# Nanobody design against a RelE/StbE toxin

The target is an addiction module toxin of the RelE/StbE family, from Sporomusaceae.

Target sequence: MSWKVKLSDQVVKQLKKIDPVAREMLLTYLEQRIEGSADPRRYGEPLKGNLSGYWRYRIGQYRLLCEIEDIEDNEVTVYVIAIGHRREIYYR

Starting nanobody, numbered sequentially along the chain: EVQLVESGGGLVQTGDSLRLSCAASGSTFDFVLMAWFRQAPGKQRELVARVLIDGRTKYADFAKVRFTISRDTAKQTVYLQMSSLRPEDTAVYYCAVSDLESDYWGQGTQVTVSS

Predicted complex (target, then binder):
């Protein structure tokens, strides 16, 4: 079984706005933990409620919204839909 | 704190159109999902339509032809354009949004369609 990462146009735009150090951290995670892993689902969480059917990955202060889709012949795609940030505390 | 303000409901006649609006505030990131649900008396709350931040939409079967969801990300606002309204569309319509931490719900706006 092989795993591929695809990025939505939204995510590409978000990455361009994110601090370069954080951007490299996110891209490295996708390469090593998703595409380089035997089972990337282990590092993610299935979402509930209105986002049921989607997956969340937590990377530092960032969150990735993903769908995980089986494609033909033992290939699985992690499609990254959007990047979110951990909600900040009131006083900020 | 996330706040949702729904508007645009009311009493209309069969065949009329209505546009529902829901403005969201209180998040530093854009909401990844915006949606409309409805609940008629004695029935379960059901999805009407949803739109993801990447623009993909999903509609309930009853809404596919007659209703259109859209969002204005700059205003953090989601709309539901309802056309050819029928008495069975009578319900409280709820706005919902999600930010990868939680789902948030509006108080609902009444839509009543008379024959």
């Amino acid at each position: 079984m092989s795993w591929k990462v695809k990025l939505s146009d939204q995510v590409v735009k978000q990455l361009k706005k994110i601090d370069p150090v954080a951007r490299e951290m996110l891209l490295t995670y996708l390469e090593q933990r998703i595409e380089g892993s035997a089972d990337p689902r282990r590092y993610g969480e299935p979402l509930k409620g209105n986002l049921s059917g989607y997956w969340r990955y937590r990377i530092g202060q960032y969150r990735l919204l993903c769908e995980i889709e089986d494609i033909e012949d033992n290939e699985v795609t992690v499609y990254v839909i959007a990047i979110g940030h951990r909600r900040e505390i009131y006083y900020r | 704190e996330v706040q949702l303000v729904e508007s645009g409901g009311g009493l209309v006649q069969t065949g009329d159109s209505l546009r529902l609006s829901c403005a969201a505030s209180g998040s530093t990131f854009d909401f990844v999902l915006m949606a409309w649900f409805r609940q008629a008396p004695g029935k379960q709350r059901e999805l009407v339509a949803r739109v993801l931040i990447d623009g993909r939409t999903k509609y309930a079967d009853f809404a596919k032809v007659r209703f259109t969801i859209s969002r204005d990300t700059a205003k953090q606002t989601v709309y539901l354009q309802m056309s050819s309204l029928r008495p069975e569309d009578t319900a409280v319509y709820y706005c919902a949004v999600s930010d990868l931490e939680s789902d948030y719900w509006g108080q609902g706006t009444q839509v009543t369609v008379s024959s």

All structures and changes in binding described here are computed, and none is confirmed by experiment.

## Contacts across the binding loops

F29E in the binder is predicted to bind better than the starting design. Phe29, in CDR1, lies against target Gly84 and His85, whereas Glu29 only grazes His85. Lost packing does not explain a gain, though an acid may suit a region that includes target Arg86 and Arg87. This mutant becomes the working design.

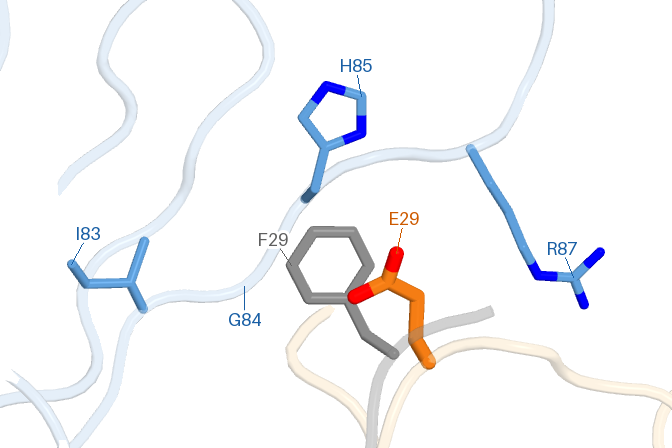
F29E near target Ile83, Gly84, His85 and Arg87, with the old side chain gray, the new one orange and target residues blue. Each close-up shows one of several predicted models, with close polar atoms joined by dashes; the description keeps to bonds found in a majority of the models.

For the mutant combining R50Y in CDR2 with D99G in CDR3, predicted affinity falls far below that of the working design. Tyr50 keeps the hydrogen bond that Arg50 makes to target Tyr54 and adds packing there. Gly99 trades a faint touch on target Leu51 for a backbone hydrogen bond to target Arg56. However, the pose shifts, and binder Leu33 and Phe37 leave target Asn50. New local bonds can evidently accompany a poorer overall fit, and both replacements are dropped.

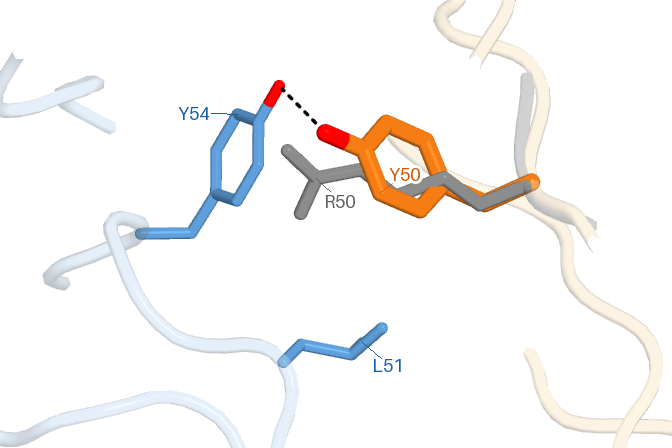
R50Y near target Leu51 and Tyr54, with the old binder laid onto the new pose.

With R56W in CDR2 and L100Y in CDR3, modelled binding worsens. Trp56 still rests on target Tyr79 but cannot form the salt bridge that binder Arg56 makes to target Glu67. Tyr100 keeps the backbone bond to target Arg56 and the contact with Arg63, but leaves Leu65 for Ala82, Ile83 and Gly84. The binder also moves, pulling its Leu33 off target Asn50 and Leu51. Either replacement could be responsible, and neither is kept.

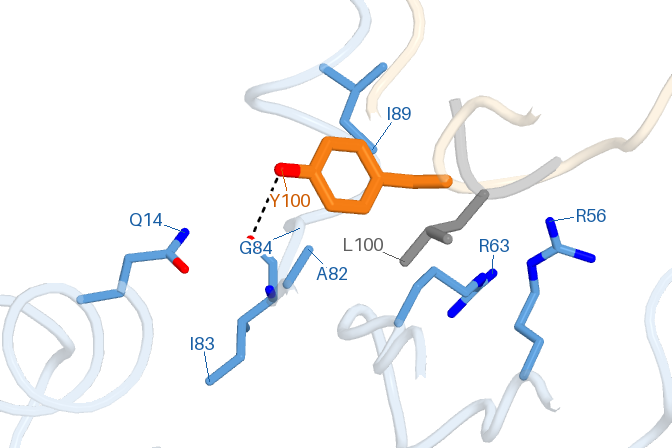
L100Y among target Gln14, Arg56, Arg63, Ala82, Ile83, Gly84 and Ile89.

In terms of predicted binding, G26K with D103G is a large step backward. Gly26 in CDR1 just reaches target Arg87, while Asp103 in CDR3 sits against target Asn50 and hydrogen-bonds to its backbone. The mutant has no reliable pose to inspect. Plausibly, lysine brings like charges together or glycine removes a useful anchor. The working design stays as it is.

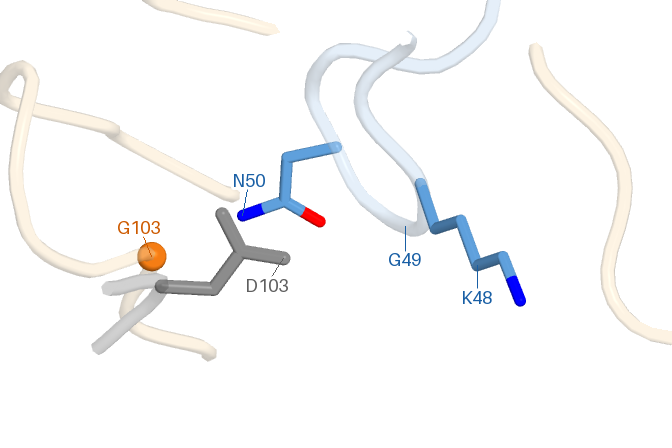
D103G near target Lys48, Gly49 and Asn50.

## CDR1 and CDR2 along the target surface

S27L with I53M is computed to be strongly unfavorable for binding. Neither serine nor leucine at CDR1 position 27 makes a lasting contact. In CDR2, Met53 keeps the contact of Ile53 with target Gln10 and also reaches Ala82. The contacts do not explain the loss, although a flexible methionine may support the loop less well than a branched isoleucine. The pair is discarded.

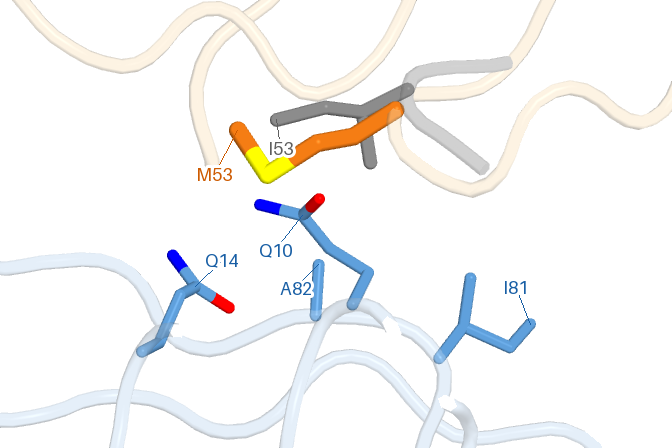
I53M near target Gln10, Gln14, Ile81 and Ala82.

L52D with D54G, both in CDR2, likely makes a far poorer binder than the working design. Leu52 lies on target Tyr54 and Asp54 on target Ile81. In the mutant, Asp52 takes over the Ile81 contact and Gly54 has no regular partner. Salt bridges to target Glu67 and Glu69 appear, but binder Leu100 loses target Arg63. Exchanging leucine for a charge beside a hydrophobic surface may be costly, as may removing the neighboring side chain. Neither replacement is carried forward.

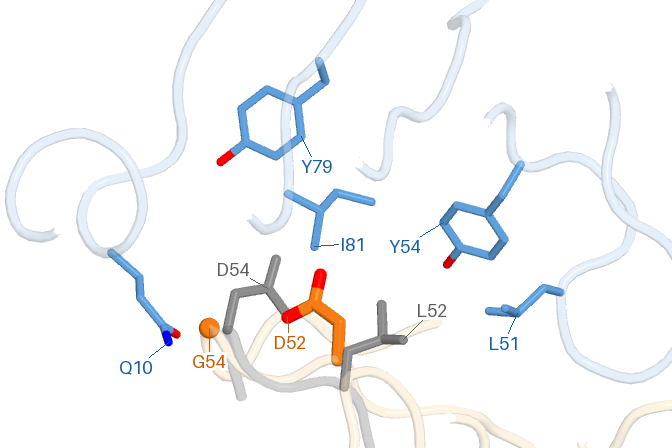
L52D and D54G near target Gln10, Leu51, Tyr54, Tyr79 and Ile81.

With D54M alone, expected affinity decreases. Methionine lies against target Ile81 just as aspartate does, so the contacts offer no explanation. This isolated replacement suggests that a hydrophobic neighbor does not necessarily call for a hydrophobic side chain, and that the acid contributes something. Asp54 stays.

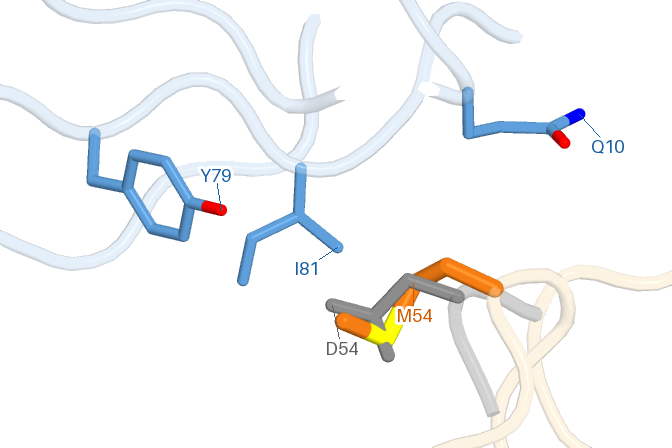
D54M near target Gln10, Tyr79 and Ile81.

Predicted binding improves with S27Y and L33W, both in CDR1. Unlike serine, Tyr27 reaches the target, hydrogen-bonding to the His85 backbone and leaning on Arg87. Trp33 covers target Asn50 and Leu51, as leucine does, but with a broader surface. The pose shifts: binder Leu47 replaces Phe37 against target Asn50, and binder Arg50 moves its hydrogen bond from target Tyr54 to the Asn50 backbone. Either aromatic ring could drive the gain, and both enter the working design.

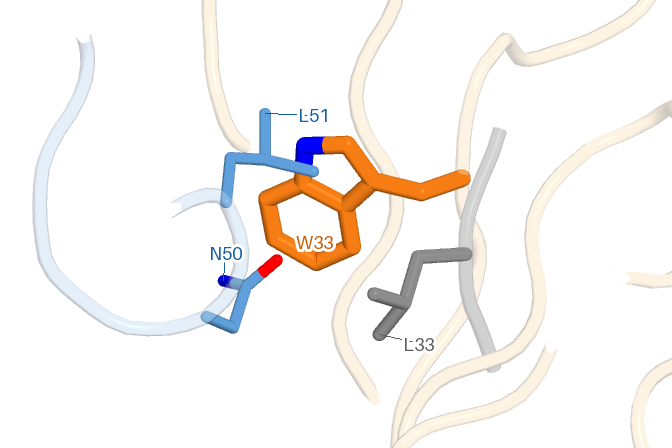
L33W beside target Asn50 and Leu51.

In terms of modelled binding, G26V is neither a gain nor a loss. Valine gives up the marginal contact of Gly26 with target Arg87. Binder Tyr27 also loses its hold on target His85 and Arg87, while binder Val32 gains target Ala82. The Tyr27 contacts therefore seem dispensable, or at least easily offset. The working design keeps Gly26.

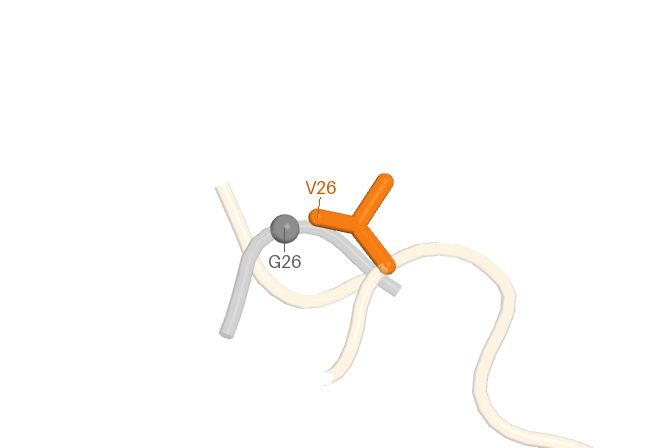
G26V, with no target residue close enough to be drawn.

## CDR3 and CDR2 against the target's strands

L100G is predicted to be highly unfavorable for binding. Leu100 in CDR3 nestles against target Arg56, Arg63, Leu64 and Leu65, and its backbone hydrogen-bonds to that Arg56. With glycine, no dependable complex emerges. Glycine could in principle make the same backbone bond, so the likely losses are side-chain packing and loop rigidity. Leucine stays.

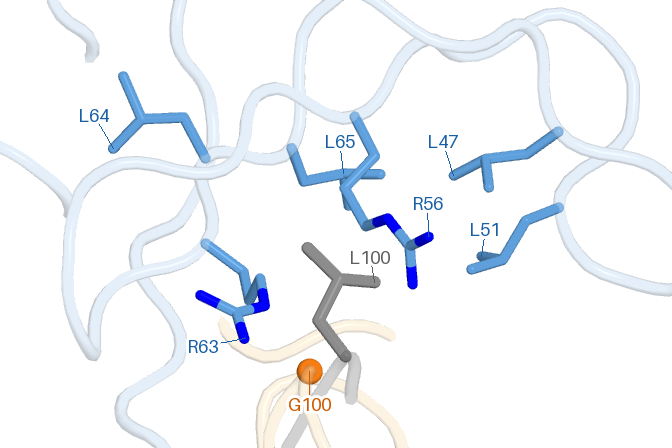
L100G laid onto the earlier design's pose, near target Leu47, Leu51, Arg56, Arg63, Leu64 and Leu65.

G26R with D54H likely gives a much weaker binder than the working design. Arg26 finds no stable partner where glycine skims target Arg87. Binder Asp54 now lies against target Gln10, and histidine adds Ile81, while binder Arg56 gives up Ile81 and bonds to target Tyr54. Binder Tyr27 also slips off target Arg87. Both replacements make the binder less negative, which may matter against this arginine-rich face, and both are set aside.

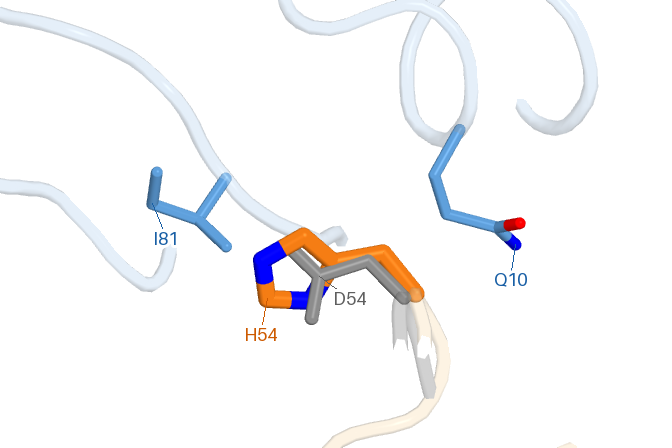
D54H beside target Gln10 and Ile81.

For the mutant carrying T28I and D54E, computed affinity increases. CDR1 position 28 has no persistent contact as either threonine or isoleucine. Glu54 keeps the charge of aspartate, and its longer chain spans target Gln10 and Ile81. Histidine reaches the same residues, so charge or shape may matter more than reach, though T28I could also contribute. The gain comes even as binder Tyr27 and Glu29 lose their contacts around target His85 and Arg87. The working design adopts both replacements.

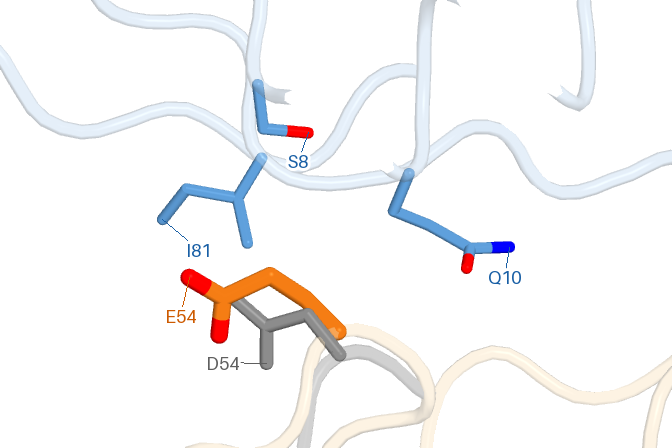
D54E near target Ser8, Gln10 and Ile81.

Modelled binding worsens sharply with L100R. Leucine's fit against target Arg56, Arg63, Leu64 and Leu65 gives way to a complex that cannot be placed with confidence. Arginine would probably push a positive charge between target arginines. Together with the glycine mutant, this suggests that the site needs uncharged bulk, and Leu100 is retained.

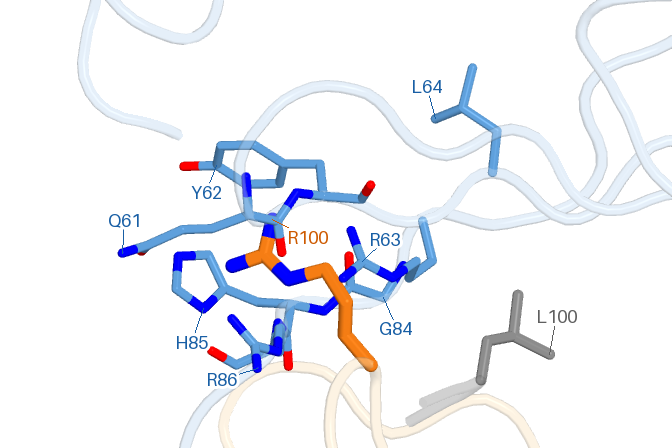
L100R laid onto the earlier design's pose, near target Gln61, Tyr62, Arg63, Leu64, Gly84, His85 and Arg86.

In terms of expected binding, E54G with R56Q is a major setback. Binder Glu54 rests on target Gln10 and Ile81, while binder Arg56 bonds to target Tyr54, pairs with Glu67 and lies on Ile81. The mutant yields no trustworthy pose. Glycine cannot supply that packing and glutamine cannot form a salt bridge, but their shares of the loss are unknown. The working design is unchanged.

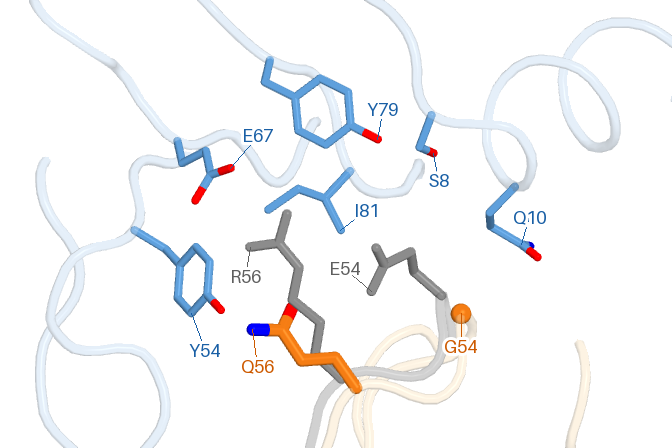
R56Q and E54G laid onto the earlier design's pose, near target Ser8, Gln10, Tyr54, Glu67, Tyr79 and Ile81.

## Around target Arg87, Gln10 and Asn50

Y104W is predicted to be neutral for binding. Either ring at this CDR3 position only brushes target Arg87, and binder Trp33 regains contact with target Asn50 to no evident benefit. A larger ring apparently adds little so far out on the rim, and Tyr104 remains.

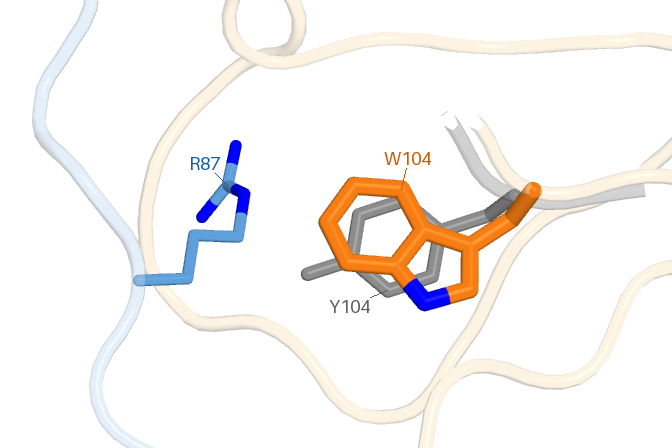
Y104W beside target Arg87.

I53L with E54V in CDR2 likely makes a poorer binder than the working design. Leu53 still meets target Gln10, and Val54 still meets Gln10 and Ile81. Binder Arg56 loses target Ile81, while binder Glu29 and Leu52 pick up target His85 and Tyr54, respectively. The decline fits a preference for an acid at binder position 54, although the altered branching at 53 may also count. The pair is not kept.

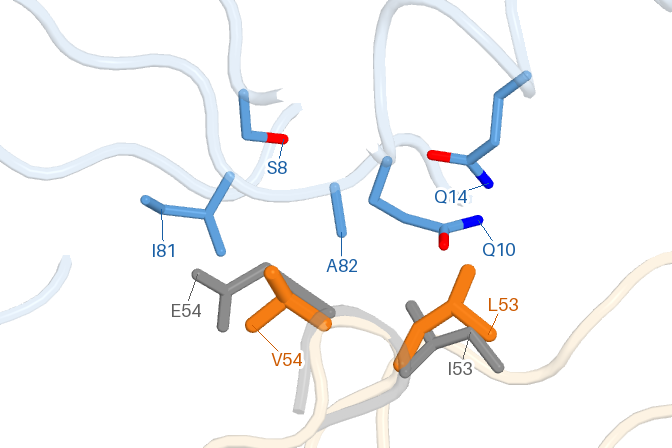
E54V and I53L near target Ser8, Gln10, Gln14, Ile81 and Ala82.

For Y27S with R50P, predicted affinity drops steeply, and the binder's placement becomes uncertain. Tyr27 has no consistent target contact by this stage, whereas binder Arg50 lies along target Asn50 and bonds to its backbone. Proline cannot donate that bond and may distort the start of CDR2, making it the likelier cause, though it is not tested alone. Both replacements are rejected.

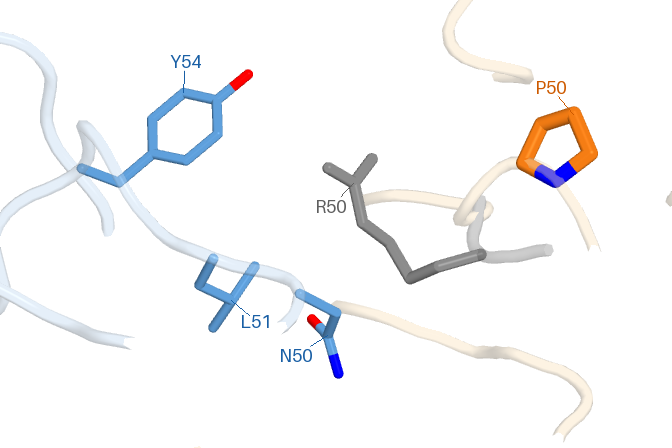
R50P laid onto the earlier design's pose, near target Asn50, Leu51 and Tyr54.

Computed binding deteriorates greatly with F31L and I53G, and no convincing pose results. Phe31 in CDR1 does not regularly touch the target but may brace its own loop. Ile53 in CDR2 presses on target Gln10, a contact that glycine has no side chain to reproduce. Either replacement could loosen the binding surface, and the working design stands.

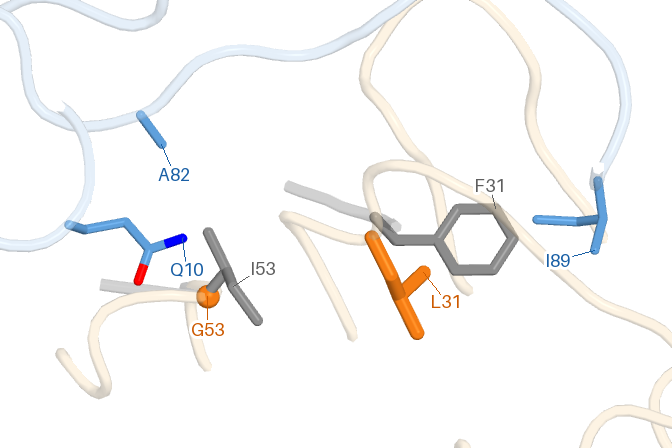
I53G and F31L laid onto the earlier design's pose, near target Gln10, Ala82 and Ile89.

## The whole interface

The best design overall carries S27Y, T28I, F29E, L33W and D54E. It is predicted to bind far better than the starting nanobody, and its interface is modelled with confidence.

Final sequence: EVQLVESGGGLVQTGDSLRLSCAASGYIEDFVWMAWFRQAPGKQRELVARVLIEGRTKYADFAKVRFTISRDTAKQTVYLQMSSLRPEDTAVYYCAVSDLESDYWGQGTQVTVSS

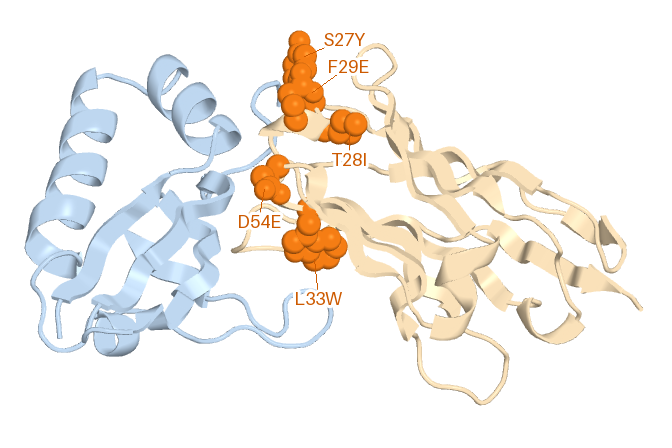
The final complex, with the target pale blue, the binder pale orange and side chains that differ from the start as orange spheres.

The predictions favor a medium-sized hydrophobic side chain at binder position 100, with leucine fitting against target Arg56, Arg63, Leu64 and Leu65. Binder Val32 and Leu52 also cover Leu65. Next door, binder Glu101 forms salt bridges with target Arg58 and Arg63, although it is never varied.

In CDR2, the favored combination is isoleucine at 53 against target Gln10, an acid at 54 against Gln10 and Ile81, and arginine at 56 paired with target Glu67. The target's Asn50–Leu51 loop is held by binder Arg50 and the broad ring of Trp33, helped by Leu47 and Lys58. Most of these preferences rest on paired replacements, so they are less certain than the preference for Leu100. Glutamate is favored over phenylalanine at binder position 29 even without close contact, while the rim tolerates valine at 26 and tryptophan at 104.

The predictions argue against glycine or arginine at binder position 100 and against losing the acid at 54. More tentatively, they discourage a positive charge at 26, and replacements that strip away the contacting side chains at 50, 52, 53, 56 or 103.